# Side-chain swaps in a minibinder against a putative tRNA methyltransferase

The target was a putative tRNA (cytidine(34)-2'-O)-methyltransferase.

Target sequence: MPQIVLVNPQIPPNTGNIARTCAATGTELHLVGPLGFEISDRYLKRAGLDYWPYVKFHYHDSIEVFQSVQKQRGGRCLGFSVRGDFNYINFEFQADDWLLFGSETAGLPAATLSTCDSTLYIPMYEPGVRSLNLSVSVAIGLFECRRQLGYLQ

Starting sequence of the 64-residue minibinder: QSWEDYQSEEFRAFMRKNFKRVLKEFAEENGYEFEDDDDLEVIFLQNPKAFYDYAYEKWEEAQQ

Modelled complex:
């Protein structure tokens, strides 16, 4: 089962929505600090709190701590980035892949991207729209990975 | 405690039933004020390891 990794997420509603997706799919979710959750969002329509109990949740204080754990468990680190090398639809996923997504504001740090086994992008039709909402990007990548691996049955 | 300890089916079953109650207790014991589930979610996300360490202790106490 592929794992989702959020590096330095900054917006609580996005993280809560991703937790819901991971809970529904039985997907392991890793958060890598520092986390930027300092402001309550007044428009929280779907509290993630109801879904967190169902999430296979891990927290890491830093990217270095995460990388140590990932190396012990094996698998490939696949960084999603607008500047990724491969269109995600053409990439052949494996069951022990780690799908890494960066912060809403800055994406994955360059140092993190340089250590990934591969980098992937989601193709955009409109040149003026450079990226999608973090929770949408996670769902797109996760469900393509799950489609390829036969988890959508 | 490590995150692998928190993945056991027995502990995860405890968390599915008790997460919100234990989180409220954690928040109160640590002096956090909260009014709703959105506040609790932020408290959890600001303190994920501390909360899970607390919850694991509560689970172990309940096993006696």
């Amino acid at each position: 089962m592929p794992q989702i990794v959020l590096v330095n997420p900054q917006i609580p509603p996005n993280t809560g929505n991703i937790a819901r997706t991971c809970a529904a799919t039985g997907t392991e979710l890793h958060l890598v600090g520092p986390l930027g959750f300092e402001i309550s969002d007044r428009y929280l329509k779907r509290a993630g709190l109801d879904y967190w109990p169902y999430v296979k949740f891990h927290y890491h204080d830093s990217i270095e701590v995460f990388q140590s754990v990932q190396k012990q468990r094996g698998g490939r680190c696949l960084g999603f980035s607008v500047r990724g090398d491969f269109n995600y639809i053409n990439f052949e996923f494996q069951a022990d892949d780690w799908l890494l997504f960066g912060s809403e504001t800055a994406g994955l740090p360059a140092a993190t991207l340089s250590t990934c086994d591969s980098t992937l992008y989601i193709p955009m039709y409109e040149p003026g729209v450079r990226s999608l909402n973090l929770s949408v990007s996670v769902a797109i990548g996760l469900f393509e990975c799950r489609r390829q691996l036969g988890y959508l049955q | 405690q490590s995150w692998e300890d928190y993945q056991s089916e027995e502990f995860r079953a405890f968390m599915r039933k008790n997460f919100k109650r234990v989180l409220k207790e954690f928040a109160e014991e640590n002096g956090y004020e909260f009014e709703d589930d959105d506040d609790l979610e932020v408290i959890f996300l600001q303190n994920p390891k501390a909360f899970y360490d607390y919850a694991y202790e509560k689970w172990e106490e309940a096993q006696q």

Nothing was measured in the laboratory: all structures and effects on binding were computed predictions.

1. The first candidate changed binder Asp37 to Leu in helix 3, where the aspartate had rested against target Leu49, near the like-charged Asp50. Binding was expected to be weaker than that of the parent sequence, meaning the best design so far, which only an improved candidate replaced. No reliable bound arrangement emerged. Any relief of charge repulsion was perhaps outweighed by losing an aspartate, which often stabilizes the start of a helix.

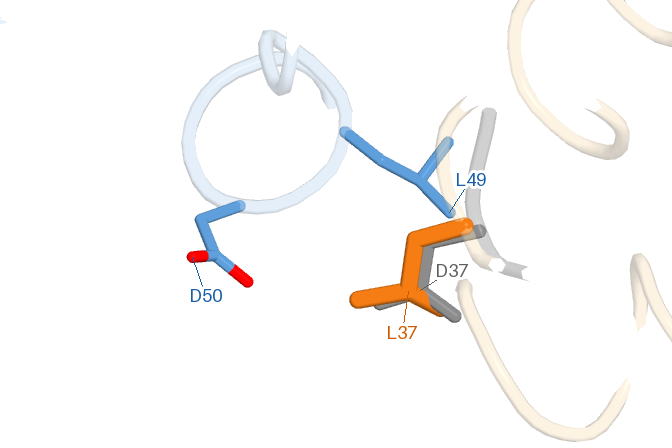
Binder Asp37 to Leu, with the old side chain in gray, the new one in orange, and target Leu49 and Asp50 in blue. Only one of the repeated predictions is pictured each time, with dashes for its possible hydrogen bonds; a bond that most other predictions lack is treated as absent in the text.

2. Binder Val42, a helix 3 residue without a stable target contact, was swapped to Ala. The variant's predicted grip on the target loosened. Its position on the target was uncertain, so contacts offered no explanation, although the result hinted that nonpolar bulk was useful here.

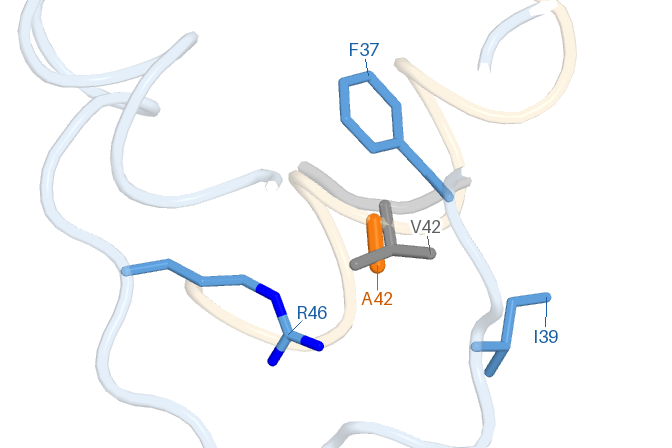
Binder Val42 to Ala, with target Phe37, Ile39 and Arg46.

3. This candidate combined Glu41 to Leu in helix 3 with Pro48 to Phe in helix 4. The glutamate had touched target Gly48, Leu49 and Trp52, hydrogen bonding to Trp52 and the Gly48 backbone; the proline had lain against target Phe57 and Tyr59. Carrying both swaps, the binder was predicted to attach far less firmly and could not be placed reliably. Lost hydrogen bonds or crowding by the new ring might have been responsible.

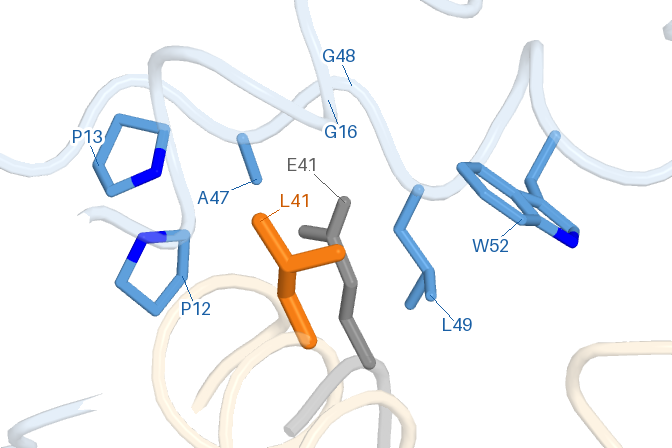
Binder Glu41 to Leu, with target residues including Gly48, Leu49 and Trp52.

4. Binder Glu41, with its hydrogen bonds to target Gly48 and Trp52, was next changed alone to Arg. The modelled interface was far worse than that of the parent sequence. No dependable complex was obtained, and a long, positive side chain may have been poorly suited to the neighborhood of target Lys45 and Arg46.

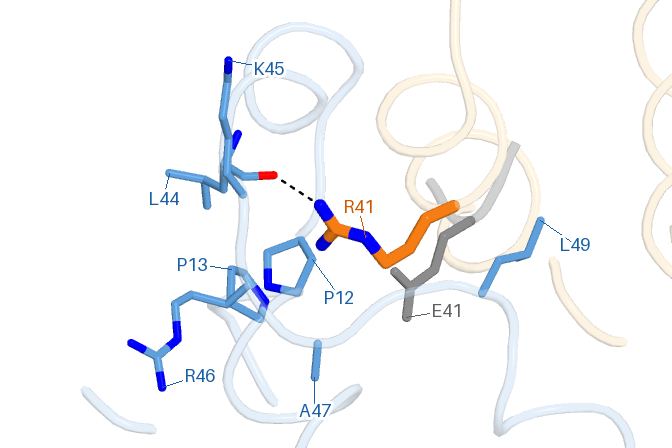
Binder Glu41 to Arg, with target residues including Lys45, Arg46 and Leu49.

5. Arg12 to Glu in helix 2 accompanied Leu45 to Phe in helix 3. The arginine had hydrogen bonded to the backbone of target Tyr54 and touched Lys56, while the leucine had contacted target Phe37 and Trp52. Predicted affinity worsened greatly, and the binding geometry was unresolved. Either the charge reversal or an oversized ring among the target's aromatic residues could have done the damage.

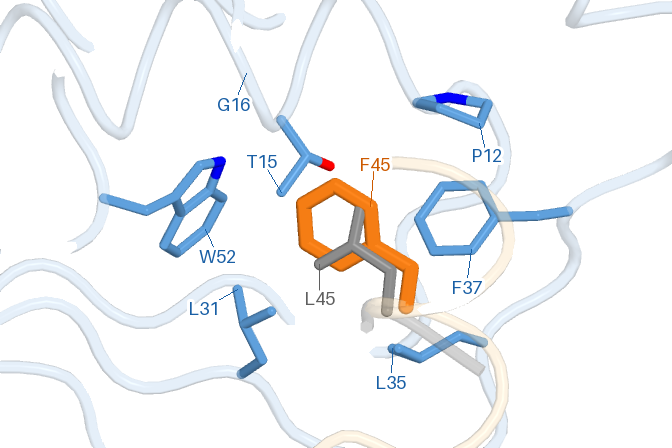
Binder Leu45 to Phe, with target residues including Leu35, Phe37 and Trp52.

6. Two neighbors in helix 3 changed together, Glu41 to Thr and Val42 to Ile. Only the glutamate had steadily engaged the target, at Gly48, Leu49 and Trp52. Following these swaps, the binder was predicted to bind more strongly, and it became the parent sequence. Thr41 met target Ala47, Leu49 and Trp52, and Ile42 reached target Pro12, Phe37 and Ile39. Binder Asp38 gained a hydrogen bond to the backbone of target Ala47, and binder Asp39 a contact with target Ile39, while binder Lys20 lost its salt bridge to target Asp50. A compact residue beside a larger hydrophobic one plausibly seated the helix better, though neither swap could be credited alone.

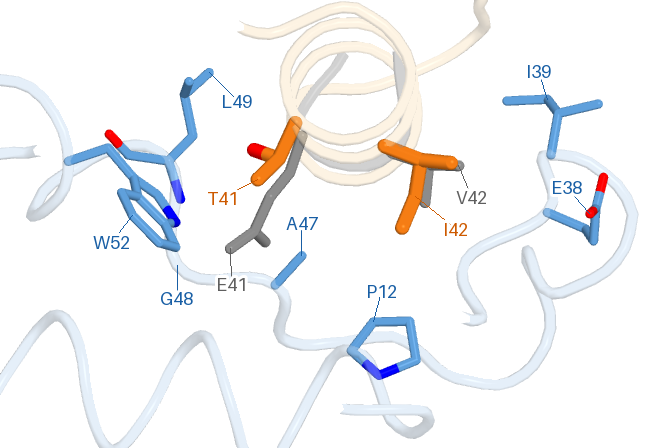
Binder Glu41 to Thr and Val42 to Ile, with target residues including Pro12, Ile39, Ala47 and Trp52.

7. Ile42 to Glu was paired with Gln46 to Phe, also in helix 3. The isoleucine had covered target Pro12, Phe37 and Ile39; the glutamine had hydrogen bonded to the backbone of target Phe37 and touched Glu38. Binding was expected to be far weaker than the parent sequence's. No trustworthy placement was found. Putting a charge against a nonpolar patch was a likely cost, but the phenylalanine may also have contributed.

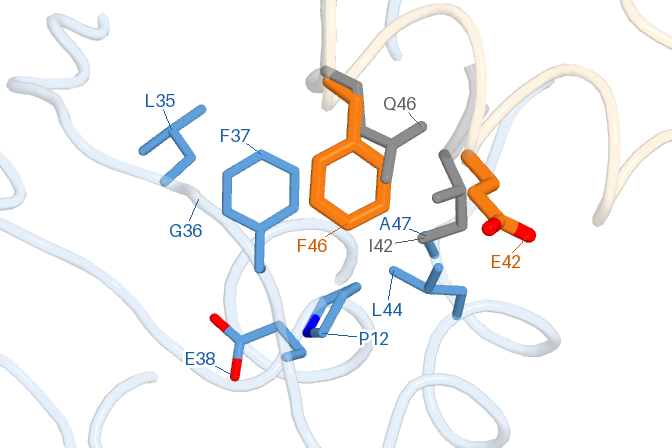
Binder Ile42 to Glu and Gln46 to Phe, with target residues including Pro12, Phe37 and Glu38.

8. Asp36 to Asn altered a binder loop residue that had formed a salt bridge with target Lys45, and Gln46 to Met altered the hydrogen-bond partner of target Phe37. The computed grip tightened, and both swaps were carried forward. Asn36 only grazed target Lys45, whereas Met46 lay along target Phe37, Glu38 and Ile39. Target Ile39 gained binder Tyr32 as a partner but lost binder Asp39 and Ile42. Target Arg42 gained a backbone hydrogen bond with binder Glu33 and a contact with binder Asp39. Flexible nonpolar packing may have repaid the lost polar bonds, although the swaps were not tested separately.

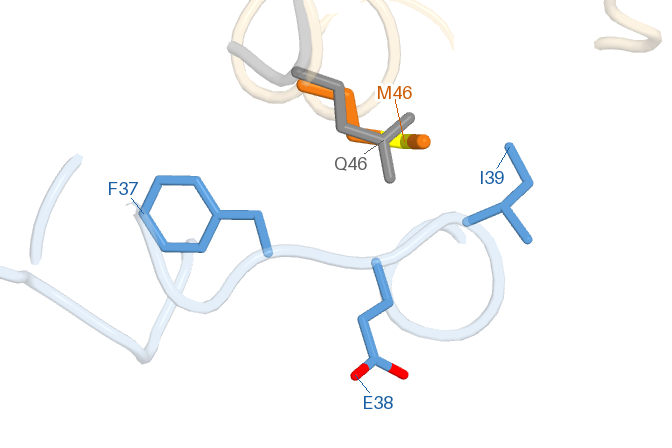
Binder Gln46 to Met, with target Phe37, Glu38 and Ile39.

9. In helix 2, binder Phe19, which had sat against target Leu49, Trp52 and Pro53, was swapped to Leu. With this swap, the binder was predicted to attach less firmly. Leucine kept the same partners, but binder Tyr32 left target Ile39, binder Thr41 lost a hydrogen bond to the backbone of target Leu49, and binder Asp38 shifted from target Lys45 to Arg46. The phenyl ring probably filled this site better and helped to position the surrounding interface.

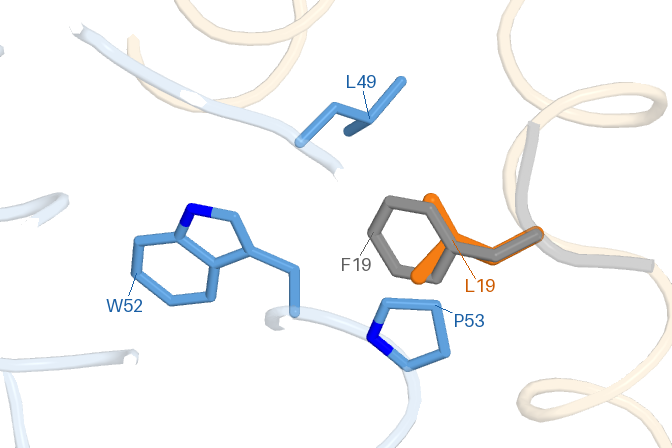
Binder Phe19 to Leu, with target Leu49, Trp52 and Pro53.

10. Binder Arg12, which had bonded to the backbone of target Tyr54 and leaned on Lys56, was changed to Met. The predicted interface was poorer than that of the parent sequence. Methionine kept the Lys56 contact without the hydrogen bond, suggesting that arginine's polar tip mattered. Binder Gln7 also gained contact with target Lys56 but lost a hydrogen bond to His58, and binder Met46 parted from target Phe37.

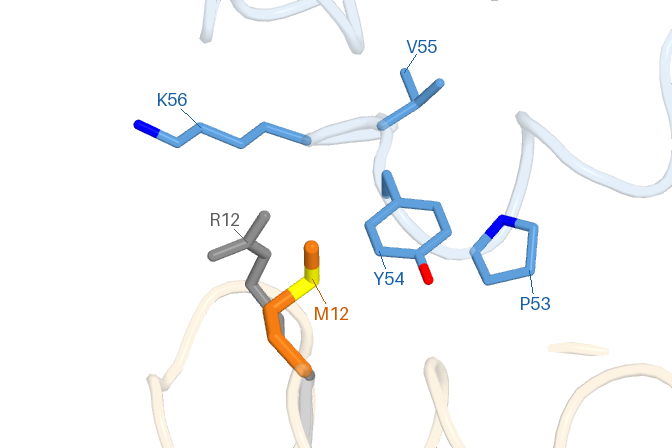
Binder Arg12 to Met, with target Pro53, Tyr54, Val55 and Lys56.

11. Lys20 to Val in helix 2 came with Met46 to Ser. The lysine had touched target Leu49, and the methionine target Phe37, Glu38 and Ile39. Computed affinity declined. Val20 still met target Leu49, but Ser46 retained only Ile39. The short reach of serine offered the more visible explanation, without excluding a cost from valine, which favors helices less than lysine does.

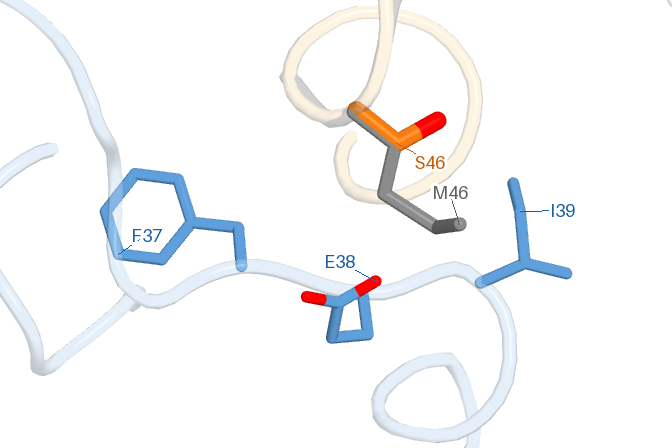
Binder Met46 to Ser, with target Phe37, Glu38 and Ile39.

12. Phe44 to Leu and Leu45 to Tyr changed adjacent helix 3 residues. Both had contacted target Trp52, with the phenylalanine also meeting target Phe57 and the leucine target Phe37. After these swaps, the binder was predicted to bind far more weakly, and its location became uncertain. Removing one ring may have left a gap, while adding a larger, hydroxyl-bearing side chain may have crowded a hydrophobic site.

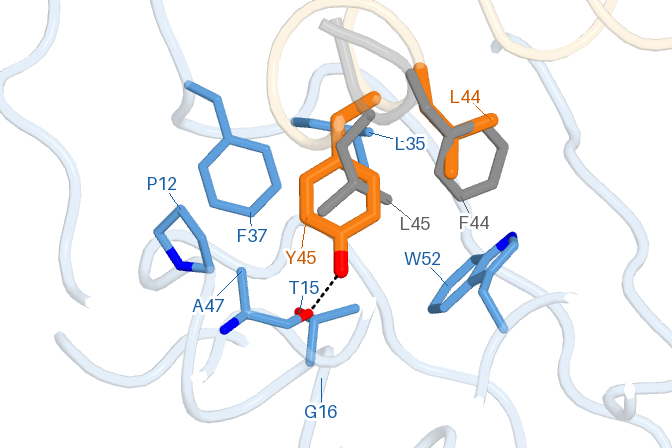
Binder Leu45 to Tyr and Phe44 to Leu, with target residues including Leu35, Phe37 and Trp52.

13. Asn36 to Gly in the loop was combined with Ile43 to Val in helix 3. The old residues had only brushed target Lys45 and Ile39, respectively. Binding was expected to be weaker than for the parent sequence. Neither new residue held a stable contact, and binder Tyr32, Glu33 and Asp38 lost their respective contact with target Ile39 and hydrogen bonds to target Arg42 and Ala47. A more mobile loop or thinner helix packing could have unsettled these neighbors.

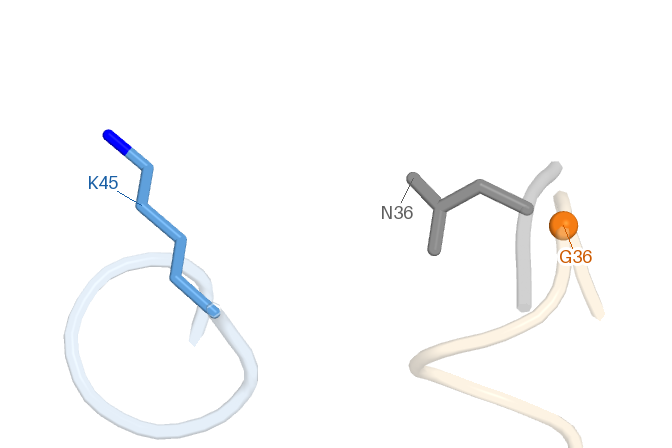
Binder Asn36 to Gly, with target Lys45.

14. Binder Glu33, a loop residue joined to target Arg42 by a backbone hydrogen bond, was swapped to Asn. The modelled grip slackened. Asn33 scarcely reached the arginine, while binder Tyr32 and Met46 lost contact with target Ile39 and Phe37, respectively. The negative charge may have helped to hold the loop near the target's arginine.

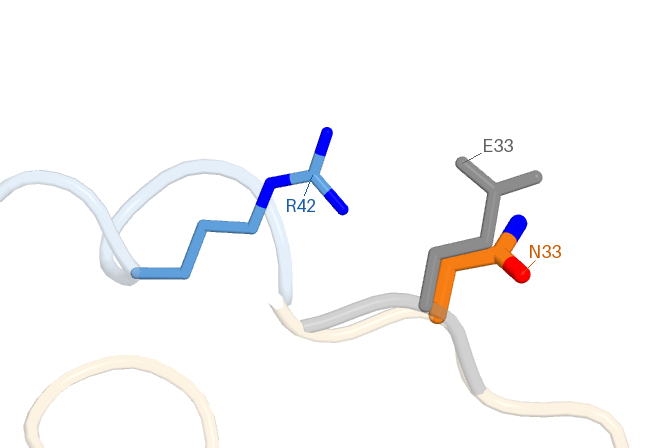
Binder Glu33 to Asn, with target Arg42.

15. Binder Asp39, early in helix 3 and resting on target Arg42, was changed to Thr. Carrying this swap, the binder was predicted to attach more firmly, and it became the parent sequence. Thr39 made only a glancing contact with target Leu44. Binder Ile42 regained target Ile39 while leaving target Asp41 and Arg42, and binder Glu33 lost its backbone hydrogen bond to that arginine. The benefit seemed indirect, perhaps arising from better hydrophobic seating of Ile42.

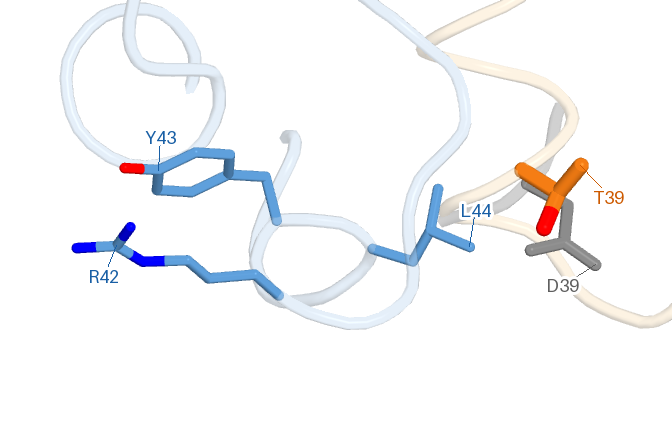
Binder Asp39 to Thr, with target Arg42, Tyr43 and Leu44.

16. Phe19 to Tyr and Lys20 to Leu were made together in helix 2. Both old residues had touched target Leu49, and the phenylalanine also Trp52 and Pro53. The interface was computed to be far worse than the parent sequence's, with no convincing bound arrangement. A hydroxyl may have been unwelcome at this nonpolar site, although losing the lysine could also have mattered.

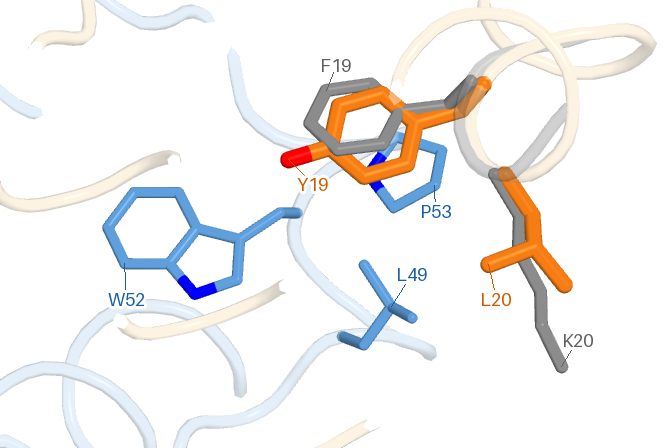
Binder Phe19 to Tyr and Lys20 to Leu, superimposed on the earlier design's bound position, with target Leu49, Trp52 and Pro53.

17. Binder Tyr32, a loop residue that by then only skimmed target Ile39, was swapped to Ile. Following this swap, the binder was predicted to bind far more weakly. Ile32 had no lasting target contact, binder Asp38 stopped packing against target Ala47, and binder Thr41 gained packing against target Leu49. These modest changes did not explain so large a loss; the tyrosine may have supported the binder's own fold.

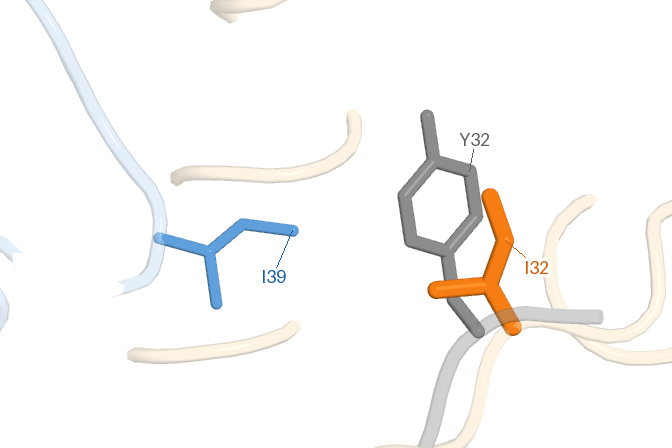
Binder Tyr32 to Ile, with target Ile39.

The best design overall was candidate 15, which carried Asp36 to Asn, Asp39 to Thr, Glu41 to Thr, Val42 to Ile and Gln46 to Met. Its predicted binding was far better than that of the starting design, and its interface was modelled with confidence.

Final sequence: QSWEDYQSEEFRAFMRKNFKRVLKEFAEENGYEFENDDTLTIIFLMNPKAFYDYAYEKWEEAQQ

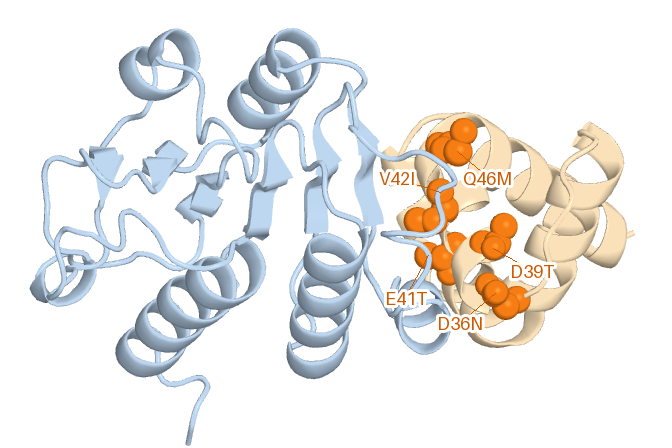
The whole final complex, with the target in pale blue, the binder in pale orange, and side chains that differ from the start as orange spheres.

The predictions favored a closely fitted hydrophobic center. Binder Phe19, Phe44 and Leu45 surrounded target Trp52, binder Leu40 met target Leu49, and binder Trp3, Pro48 and Tyr52 lay against target Phe57. Around this center, binder Trp3, Gln7, Arg12, Asp38 and Thr41 hydrogen bonded to the target backbone at Tyr59, Phe57, Tyr54, Arg46 and Ala47, and Leu49, respectively. Several of these binder positions were never varied, so their value was inferred from contacts alone.

Along binder helix 3, the predictions favored compact threonines at 39 and 41, a branched hydrophobic residue at 42 for target Pro12, Ile39 and Leu44, and a long, flexible nonpolar one at 46. Of these gains, only Thr39 was isolated. Single swaps also supported keeping the binder's Arg12, Phe19, Tyr32, Glu33 and Asp37, even where contacts looked marginal or unfavorable, and avoiding Arg at 41 and Ala at 42. With less certainty, because the swaps were paired, the predictions disfavored Leu at 41 or 44, a negative charge at 42, Ser at 46, Tyr at 19, and new aromatic rings at 45, 46 or 48.